Our target was ATPase P from a Deltaproteobacteria bacterium, or possibly a single domain of it. The site ran across helices, strands and loops, and offered a mixture of hydrophobic side chains, charged groups and exposed backbone.

The target sequence was: MFCCFLRDSSPKGVKMLSYDIPGYGRLQIENVVFDFNGTLVSDGRISAKVKDRLNLLAKKTNVVIVTSDTRGNVREIFKKIKVNIKIIEGEDSSKKKEALIEELGSDKTVAVGNGRNDHLMLRKALFSICVIDKEGSYSKSLMNADVIVKSPLDAIDFLLKPLRIIATLRD

We began from this 64-residue minibinder: NNLSPEERKEAAREALAEFKEDARVYRERIRRMEEKGINAAFIKQRYERLVKAHPEEYNILYGQ

Predicted structure:
């Protein structure tokens, strides 16, 4: 099911990031799920730099943007970037985001979020990043995160720059 | 304004219920990952952090 929405193909049909972290072992990631509002978007805007970084990340792993898309424009925003968009509708958004992590495979998925409706996907994912930006963050989302960063750029760069992951997580 | 005694009891029940569910999820996940030979180190650290933040709830559910 999940693979039918992916546009990227590796030699074996799976893109993956792998990190060997002293004292913690290997972290292997096939999927990265980003909450859109409050995480990638601040004050209704997403910067060109964030989109460029997402494009770089999407070349290395399956990037999924999860959102309610209340403005109806998320697909247009990411039209030229090879990310997968998951629109969630209705109530219980936190449980629907958690279900997405389970569908993708929680043992190979990173979640990135900040708000109350992110706390369950952050709890479920193998590795979780909480973004504390201008909009702040929900305390249980902070509790469920492995790493806290100050911007969406830092969240993406954390994954793109192995030295940051190793320096932050090593013994 | 402070919470009433009844509001405090309800808040404590909610906190215990939330901890119970979070702990159950982490404990079950760690078990499943270890059975599969998958490294659960990050999930264990999250669980340890959760327990440290909720010592009373932990003792109620898993203490002797």
């Amino acid at each position: 099911m999940f693979c039918c929405f992916l546009r990227d193909s590796s030699p074996k049909g799976v893109k993956m990031l792998s990190y060997d972290i002293p004292g913690y072992g290997r972290l292997q990631i096939e999927n990265v799920v980003f909450d859109f509002n409050g995480t990638l978007v601040s004050d209704g805007r997403i910067s060109a730099k964030v989109k460029d970084r997402l494009n770089l990340l999407a070349k290395k792993t399956n990037v999924v943007i999860v959102t309610s898309d209340t403005r109806g424009n998320v697909r247009e925003i990411f039209k030229k970037i090879k990310v997968n968009i998951k629109i969630i509708e209705g109530e219980d958004s936190s449980k629907k985001k958690e279900a997405l992590i389970e569908e993708l495979g929680s043992d190979k998925t990173v979640a990135v979020g900040n708000g109350r409706n992110d706390h369950l996907m952050l709890r479920k994912a193998l590795f979780s990043i909480c973004v504390i930006d201008k909009e702040g963050s929900y305390s249980k989302s902070l509790m469920n995160a492995d790493v806290i960063v100050k911007s969406p750029l830092d969240a993406i760069d954390f994954l793109l720059k192995p030295l940051r992951i190793i320096a932050t997580l090593r013994d | 304004n402070n919470l009433s005694p009844e509001e405090r009891k309800e808040a404590a029940r909610e906190a215990l219920a939330e901890f119970k569910e979070d702990a159950r999820v982490y404990r079950e996940r760690i078990r499943r990952m270890e059975e599969k030979g998958i490294n659960a180190a990050f999930i264990k650290q999250r669980y340890e952090r959760l327990v440290k933040a909720h010592p009373e709830e932990y003792n109620i559910l898993y203490g002797q």

Every structure and outcome I describe was computed, and none was measured at the bench.

The starting binder met the site with two helices and the loop between them. Its first helix lay against target Asp107, Arg123, Lys124, Lys140 and Asn144. Its second reached from a hydrophobic patch around target Tyr24 and Phe127 across to Met143 and Asp146. Each trial put a mutation into the best design so far, which I will call the parent.

In the first trial, the predicted affinity conferred by p.Phe42Tyr trailed that of the parent. Binder Phe42, on the second helix, had nestled among target Ile21, Tyr24, Leu27, Phe127 and Leu169, whereas the variant could not be placed reliably. Tyrosine adds only a hydroxyl, so this greasy patch probably lacked either room or a partner for it.

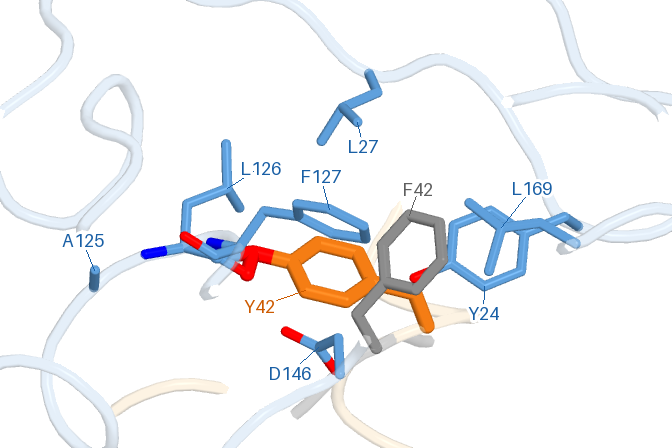
The p.Phe42Tyr mutation, with the old side chain in gray, the new one in orange, and target residues including Tyr24, Leu27 and Phe127 in blue. Each close-up shows one of several predicted models, with close polar atoms joined by dashes; the text goes by what most predictions agree on, which may be fewer bonds.

Next came p.Met33Leu, and the predicted call was enhanced binding. Methionine, on the binder's first helix, had only grazed target Asp107 and Leu126. Leucine settled against Asp107, and binder Arg46 gained a hydrogen bond to target Ser128. A less flexible side chain may have seated the helix more snugly. Leu33 was carried forward.

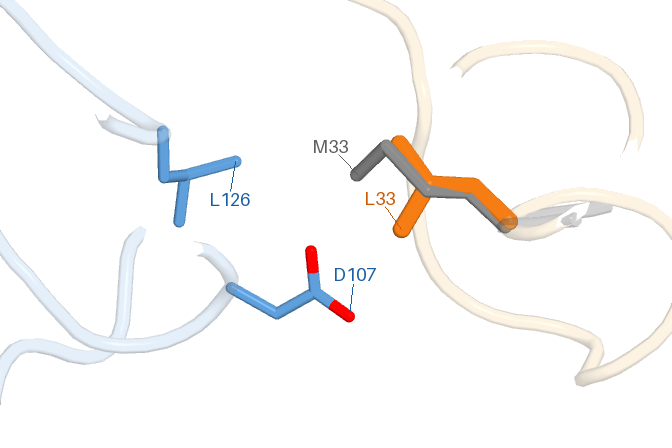
The p.Met33Leu mutation beside target Asp107 and Leu126.

The computed verdict on p.Arg29Asn was greatly reduced binding. From the first helix, binder Arg29 had hydrogen-bonded to target Ser106 and the backbone of Lys124, and formed a salt bridge with Asp107. The variant found no dependable position on the target, which suggested that this parent relied on arginine's reach or charge.

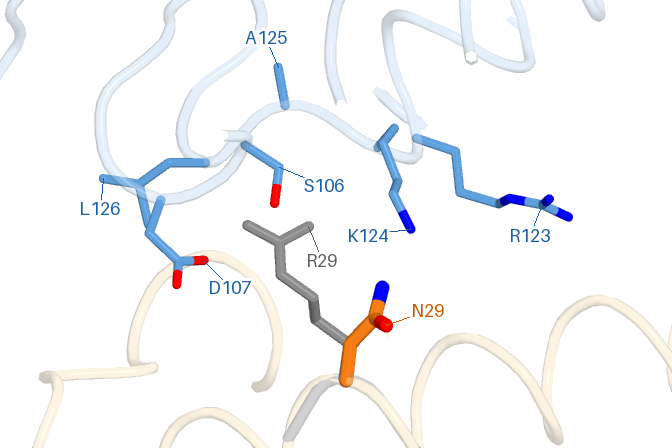
The p.Arg29Asn variant laid onto the parent's pose, near target Ser106, Asp107 and Lys124.

The p.Arg49Gly variant was predicted to associate with the target less readily than the parent. Binder Arg49, on the second helix, had donated hydrogen bonds to the backbone of target Met143 and Ala145, and without it the binding mode became uncertain. Glycine has no side chain to offer those groups, and it may also have loosened the helix.

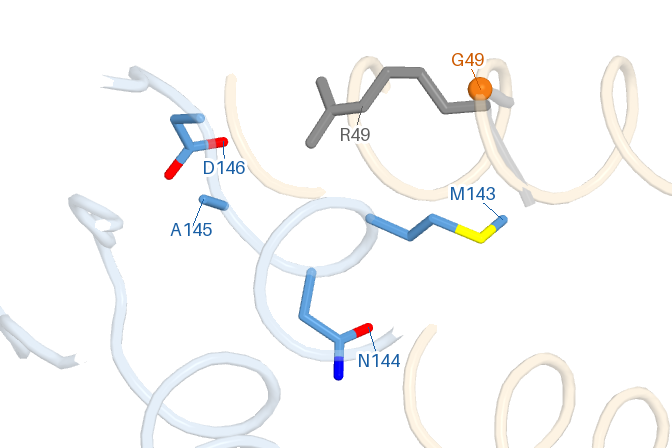
The p.Arg49Gly mutation beside target Met143, Asn144, Ala145 and Asp146.

What p.Gln45Arg did to predicted binding was leave it about as it was. Glutamine, on the binder's second helix, had rested against target Tyr24. Arginine kept that packing and added a hydrogen bond, while binder Asn39 bonded to the same tyrosine's backbone. Such bonds may gain little when they merely replace bonds to water. The parent kept Gln45.

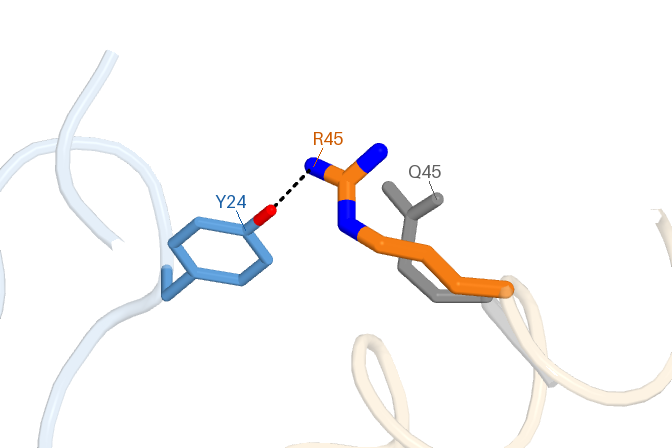
The p.Gln45Arg mutation next to target Tyr24.

The modelled affinity conferred by p.Tyr26Trp fell far below the parent's. Binder Tyr26, on the first helix, had leaned on target Arg123 and hydrogen-bonded to Asn144. With tryptophan, no convincing complex emerged. The larger ring lacks the hydroxyl, and presumably could not reproduce that pairing of packing and polar contact.

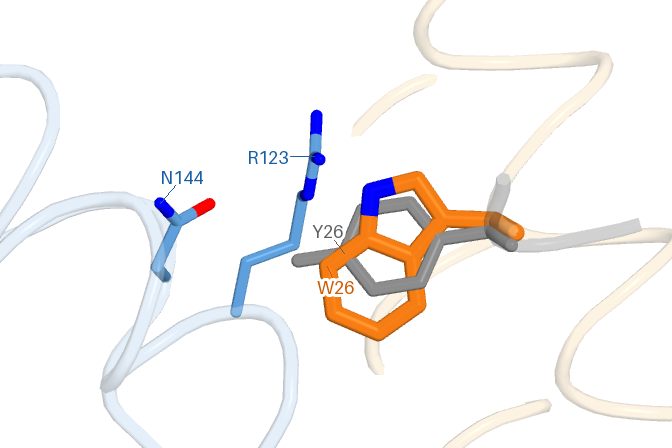
The p.Tyr26Trp variant superimposed on the parent's pose, with target Arg123 and Asn144.

For p.Glu35Lys, the predicted call was essentially no effect on binding. Neither side chain held a lasting contact with the target from this spot on the first helix, which was probably why reversing the charge mattered so little. Binder Ala41 picked up packing against target Tyr24 without evident benefit, and Glu35 stayed.

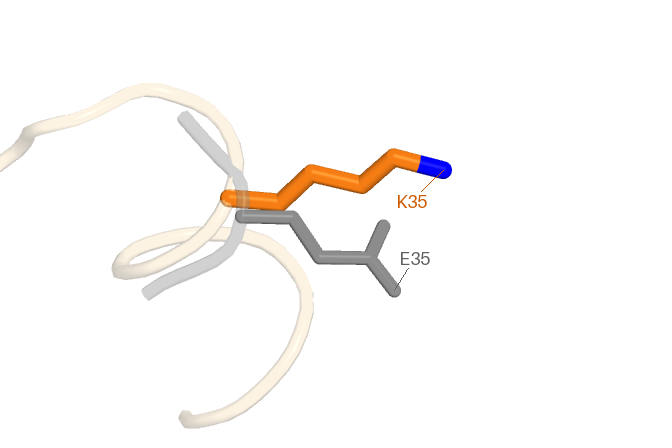
The p.Glu35Lys mutation, with no target residue near enough to be drawn.

The verdict on p.Phe42Gln was reduced binding in the prediction. The binder's phenylalanine had been lodged against target Tyr24, Leu27, Phe127 and Leu169, and glutamine left the placement in doubt. As with tyrosine, a polar group seemed ill suited to this patch, and here the broad aromatic surface was gone as well.

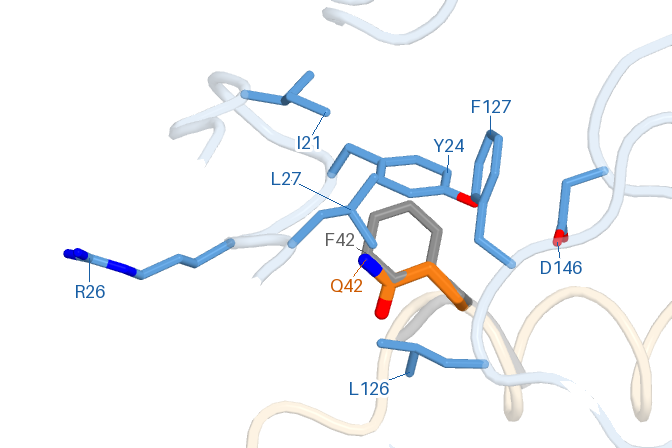
The p.Phe42Gln mutation among target residues including Ile21, Tyr24, Leu27 and Phe127.

With p.Arg46Glu, the binder was expected to associate far less readily than the parent. Arg46, on its second helix, had hydrogen-bonded to target Ser128 and to the backbone of Leu122, Arg123, Ala125, Leu126 and Asn144, while pairing with the charge of Asp146. The variant had no trustworthy pose. Glutamate cannot donate to backbone carbonyls, and Asp146 would likely repel it.

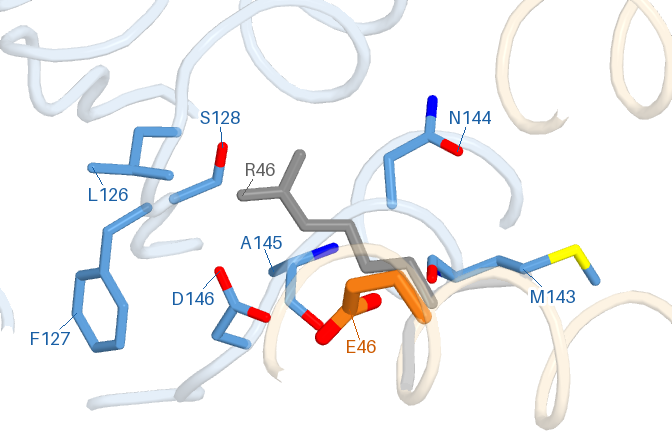
The p.Arg46Glu variant laid onto the parent's pose, near target Leu126, Ser128, Asn144 and Asp146.

What p.Tyr26Gln did to computed binding was weaken it severely. The binder no longer docked with any certainty. Glutamine can form hydrogen bonds, but it probably could not both cover target Arg123 and reach Asn144 as tyrosine had. Polarity alone appeared insufficient.

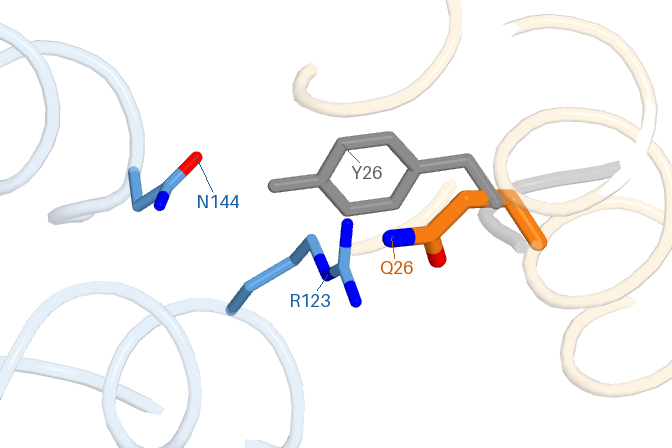
The p.Tyr26Gln mutation beside target Arg123 and Asn144.

The predicted affinity conferred by p.Tyr26Phe lagged far behind the parent's, and the complex was again poorly defined. This was the cleanest comparison at that position, because phenylalanine kept the ring that had lain on target Arg123 and removed only the hydroxyl that had bonded to Asn144. Taken with tryptophan and glutamine, it implied that the site needed that hydroxyl, held just where tyrosine's ring put it.

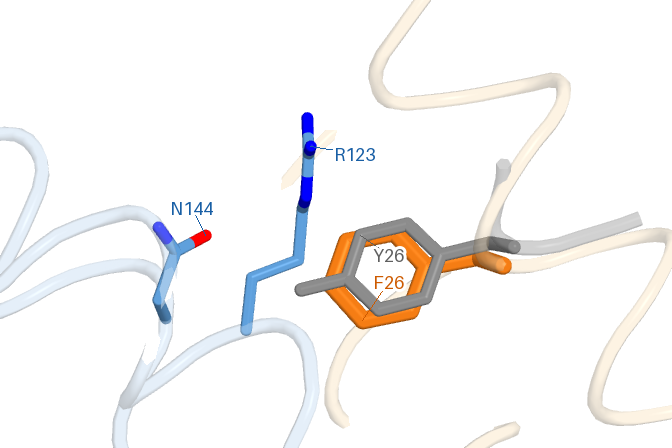
The p.Tyr26Phe mutation with target Arg123 and Asn144.

Then came p.Arg49Asp, where the predicted call was sharply reduced binding. The binder's arginine had reached the backbone of target Met143 and Ala145, and aspartate gave no reliable arrangement. It fared worse than glycine had, plausibly because it both removed the donor and brought a negative charge toward carbonyl oxygens and target Asp146.

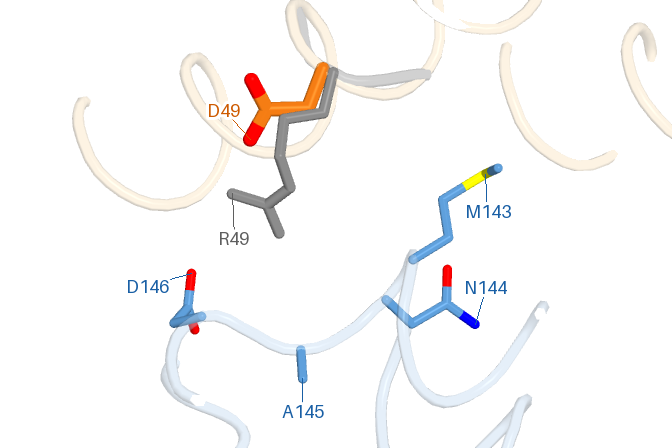
The p.Arg49Asp variant overlaid on the parent's pose, near target Met143, Ala145 and Asp146.

The modelled verdict on p.Arg46Asn was much weaker binding. The binder's arginine had tied the target backbone to Ser128 and Asp146, and the variant could not be positioned with confidence. Because asparagine is neutral, repulsion could not explain both failures here. The pocket seemed to require arginine's length and its positively charged, donor-rich tip.

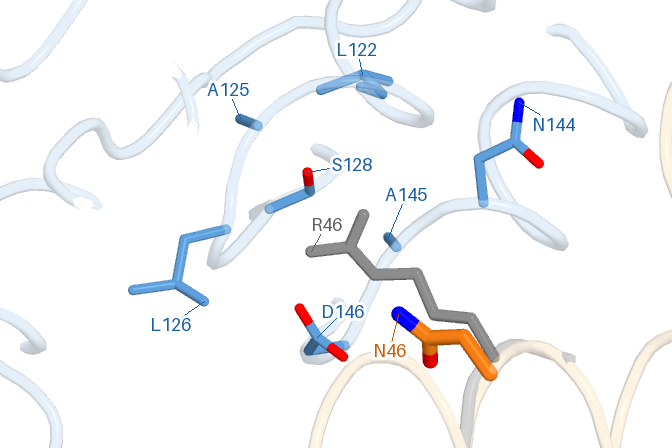
The p.Arg46Asn variant laid onto the parent's pose, near target Leu122, Ala125, Ser128 and Asp146.

The p.Asn39Ser variant was predicted to associate more readily than the parent. Asn39, in the binder's loop, had bonded to the backbone of target Tyr24 in the starting design, but in this parent it only brushed Tyr24, Gly25, Arg26 and Leu126. Serine restored that bond, while binder Leu33 gained packing against target Leu126, and binder Ala41 against target Tyr24. The smaller residue may have let the loop sit closer. Ser39 joined Leu33 in the parent.

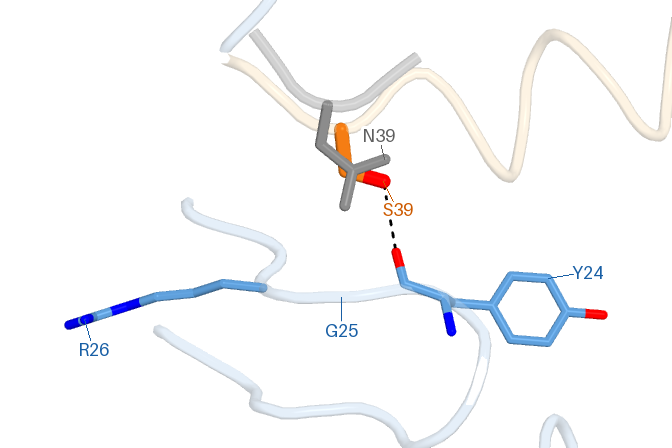
The p.Asn39Ser mutation beside target Tyr24, Gly25 and Arg26.

What p.Phe42Lys did to predicted binding was weaken it greatly. Binder Phe42 had contacted target Ile21, Tyr24, Leu27, Phe127, Asp146 and Leu169. You might imagine lysine pairing with that aspartate, but no credible pose appeared. Burying a charge among hydrophobic residues probably cost more than any pairing could repay.

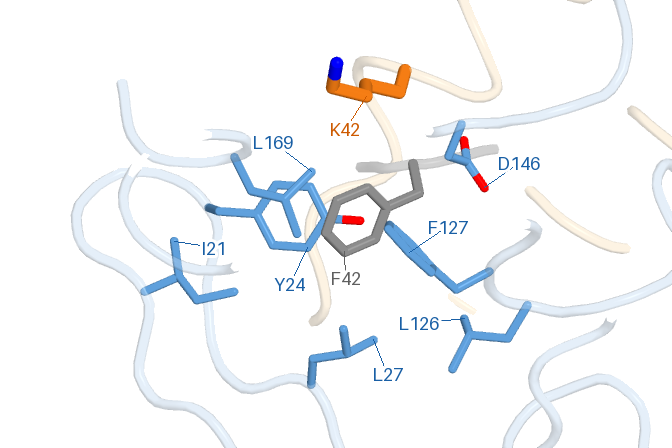
The p.Phe42Lys mutation among target residues including Tyr24, Phe127, Asp146 and Leu169.

The computed affinity conferred by p.Leu33Trp trailed the parent's by a wide margin. Tryptophan still touched target Asp107 and Leu126, as leucine had, but its neighbours suffered. Binder Arg29 lost its packing and backbone hydrogen bond with target Ser106, and binder Ile43 came away from target Leu126. The bulky ring may have wedged the surfaces apart.

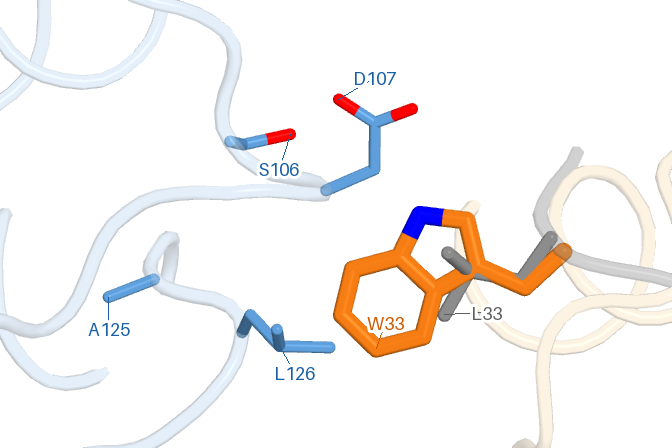
The p.Leu33Trp mutation near target Ser106, Asp107, Ala125 and Leu126.

On p.Glu18Gln, the predicted call was reduced binding. Glutamate, on the binder's first helix, had scarcely reached target Lys140, whereas glutamine packed against it and formed a hydrogen bond. However, binder Asp22 lost its salt bridge to that lysine, and binder Arg46 lost its bonds to target Ser128 and the Asn144 backbone. A closer neutral contact apparently did not make up for those losses and the missing charge.

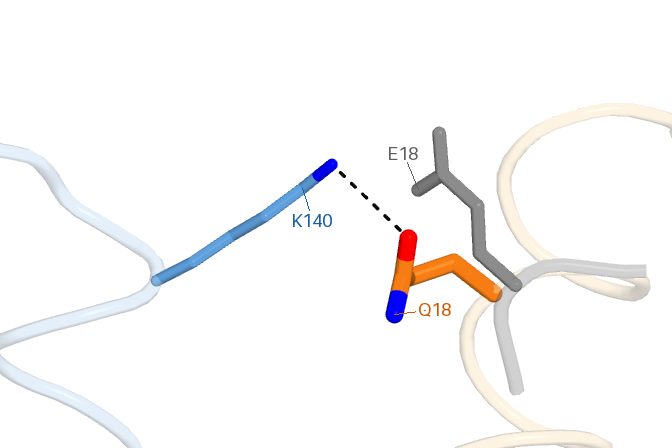
The p.Glu18Gln mutation next to target Lys140.

The predicted verdict on p.Ile38Arg was greatly reduced binding. Isoleucine, in the binder's loop, had rested on target Asp107. Arginine kept that contact and added a hydrogen bond to its backbone, so the contacts did not explain the loss.

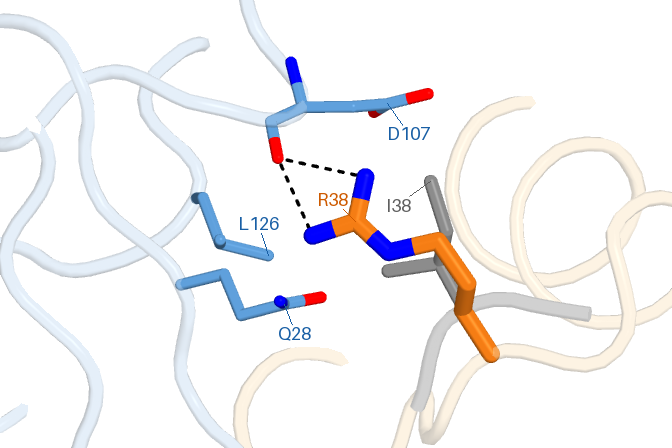
The p.Ile38Arg mutation with target Gln28, Asp107 and Leu126.

Made in the parent carrying Leu33 and Ser39, p.Arg29Asn gave a binder predicted to associate more readily than that parent. Binder Arg29 had still contacted target Ser106 and Lys124, but no longer formed its salt bridge with Asp107. Asparagine kept the bond to the Lys124 backbone, and binder Asp22 gained packing against target Arg123. You will recall that this same mutation had been very damaging, and the two parents differed only at position 39. Serine there may have shifted the fit enough to make the long arginine dispensable. Asn29 was kept.

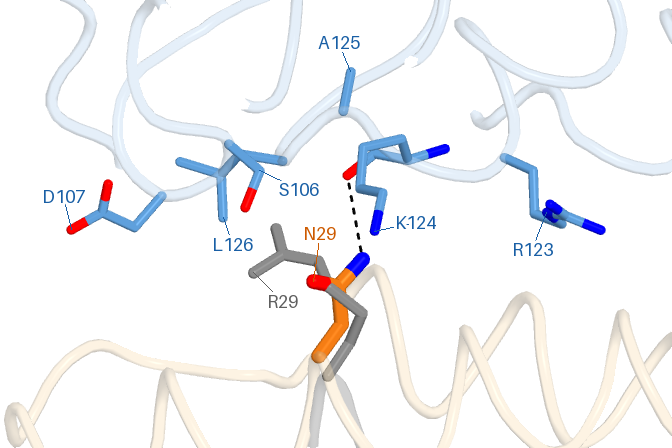
The p.Arg29Asn mutation near target Ser106, Asp107, Arg123 and Lys124.

The best design overall was therefore p.Arg29Asn/p.Met33Leu/p.Asn39Ser, which had a confidently modelled interface and was predicted to bind far better than the starting design.

Its sequence was: NNLSPEERKEAAREALAEFKEDARVYRENIRRLEEKGISAAFIKQRYERLVKAHPEEYNILYGQ

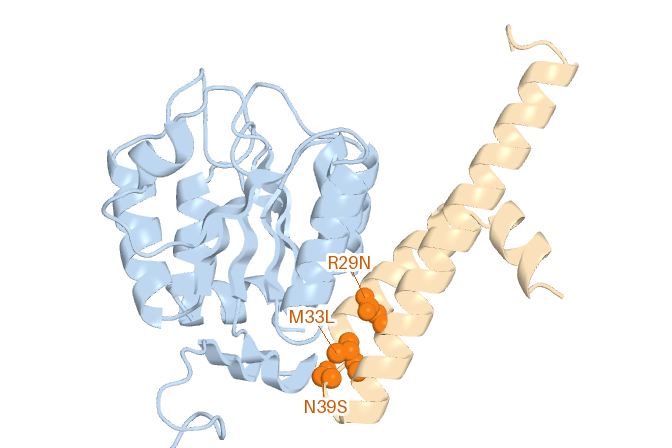
The whole final complex, with the target in pale blue, the binder in pale orange, and the side chains that differ from the start as orange spheres.

So what did this target want from a binder? The predictions favored an interface carried by binder Tyr26, Phe42, Arg46 and Arg49. Position 26 needed tyrosine, with its ring on target Arg123 and its hydroxyl at Asn144. Position 42 preferred a nonpolar aromatic ring for the patch around target Tyr24 and Phe127. Positions 46 and 49 called for long, positive hydrogen-bond donors that could reach the target's backbone, with Arg46 also pairing with target Asp146.

Around that core, the predictions favored leucine at binder position 33, isoleucine at 38, serine at 39, and a negative charge at 18 facing target Lys140. Asparagine at 29 helped only once Ser39 was present, while positions 35 and 45 tolerated the mutations tried. The things to avoid, by these predictions, were polar or charged groups at 42, short or acidic replacements at 46 and 49, loss of the hydroxyl at 26, a bulky ring at 33 and arginine at 38.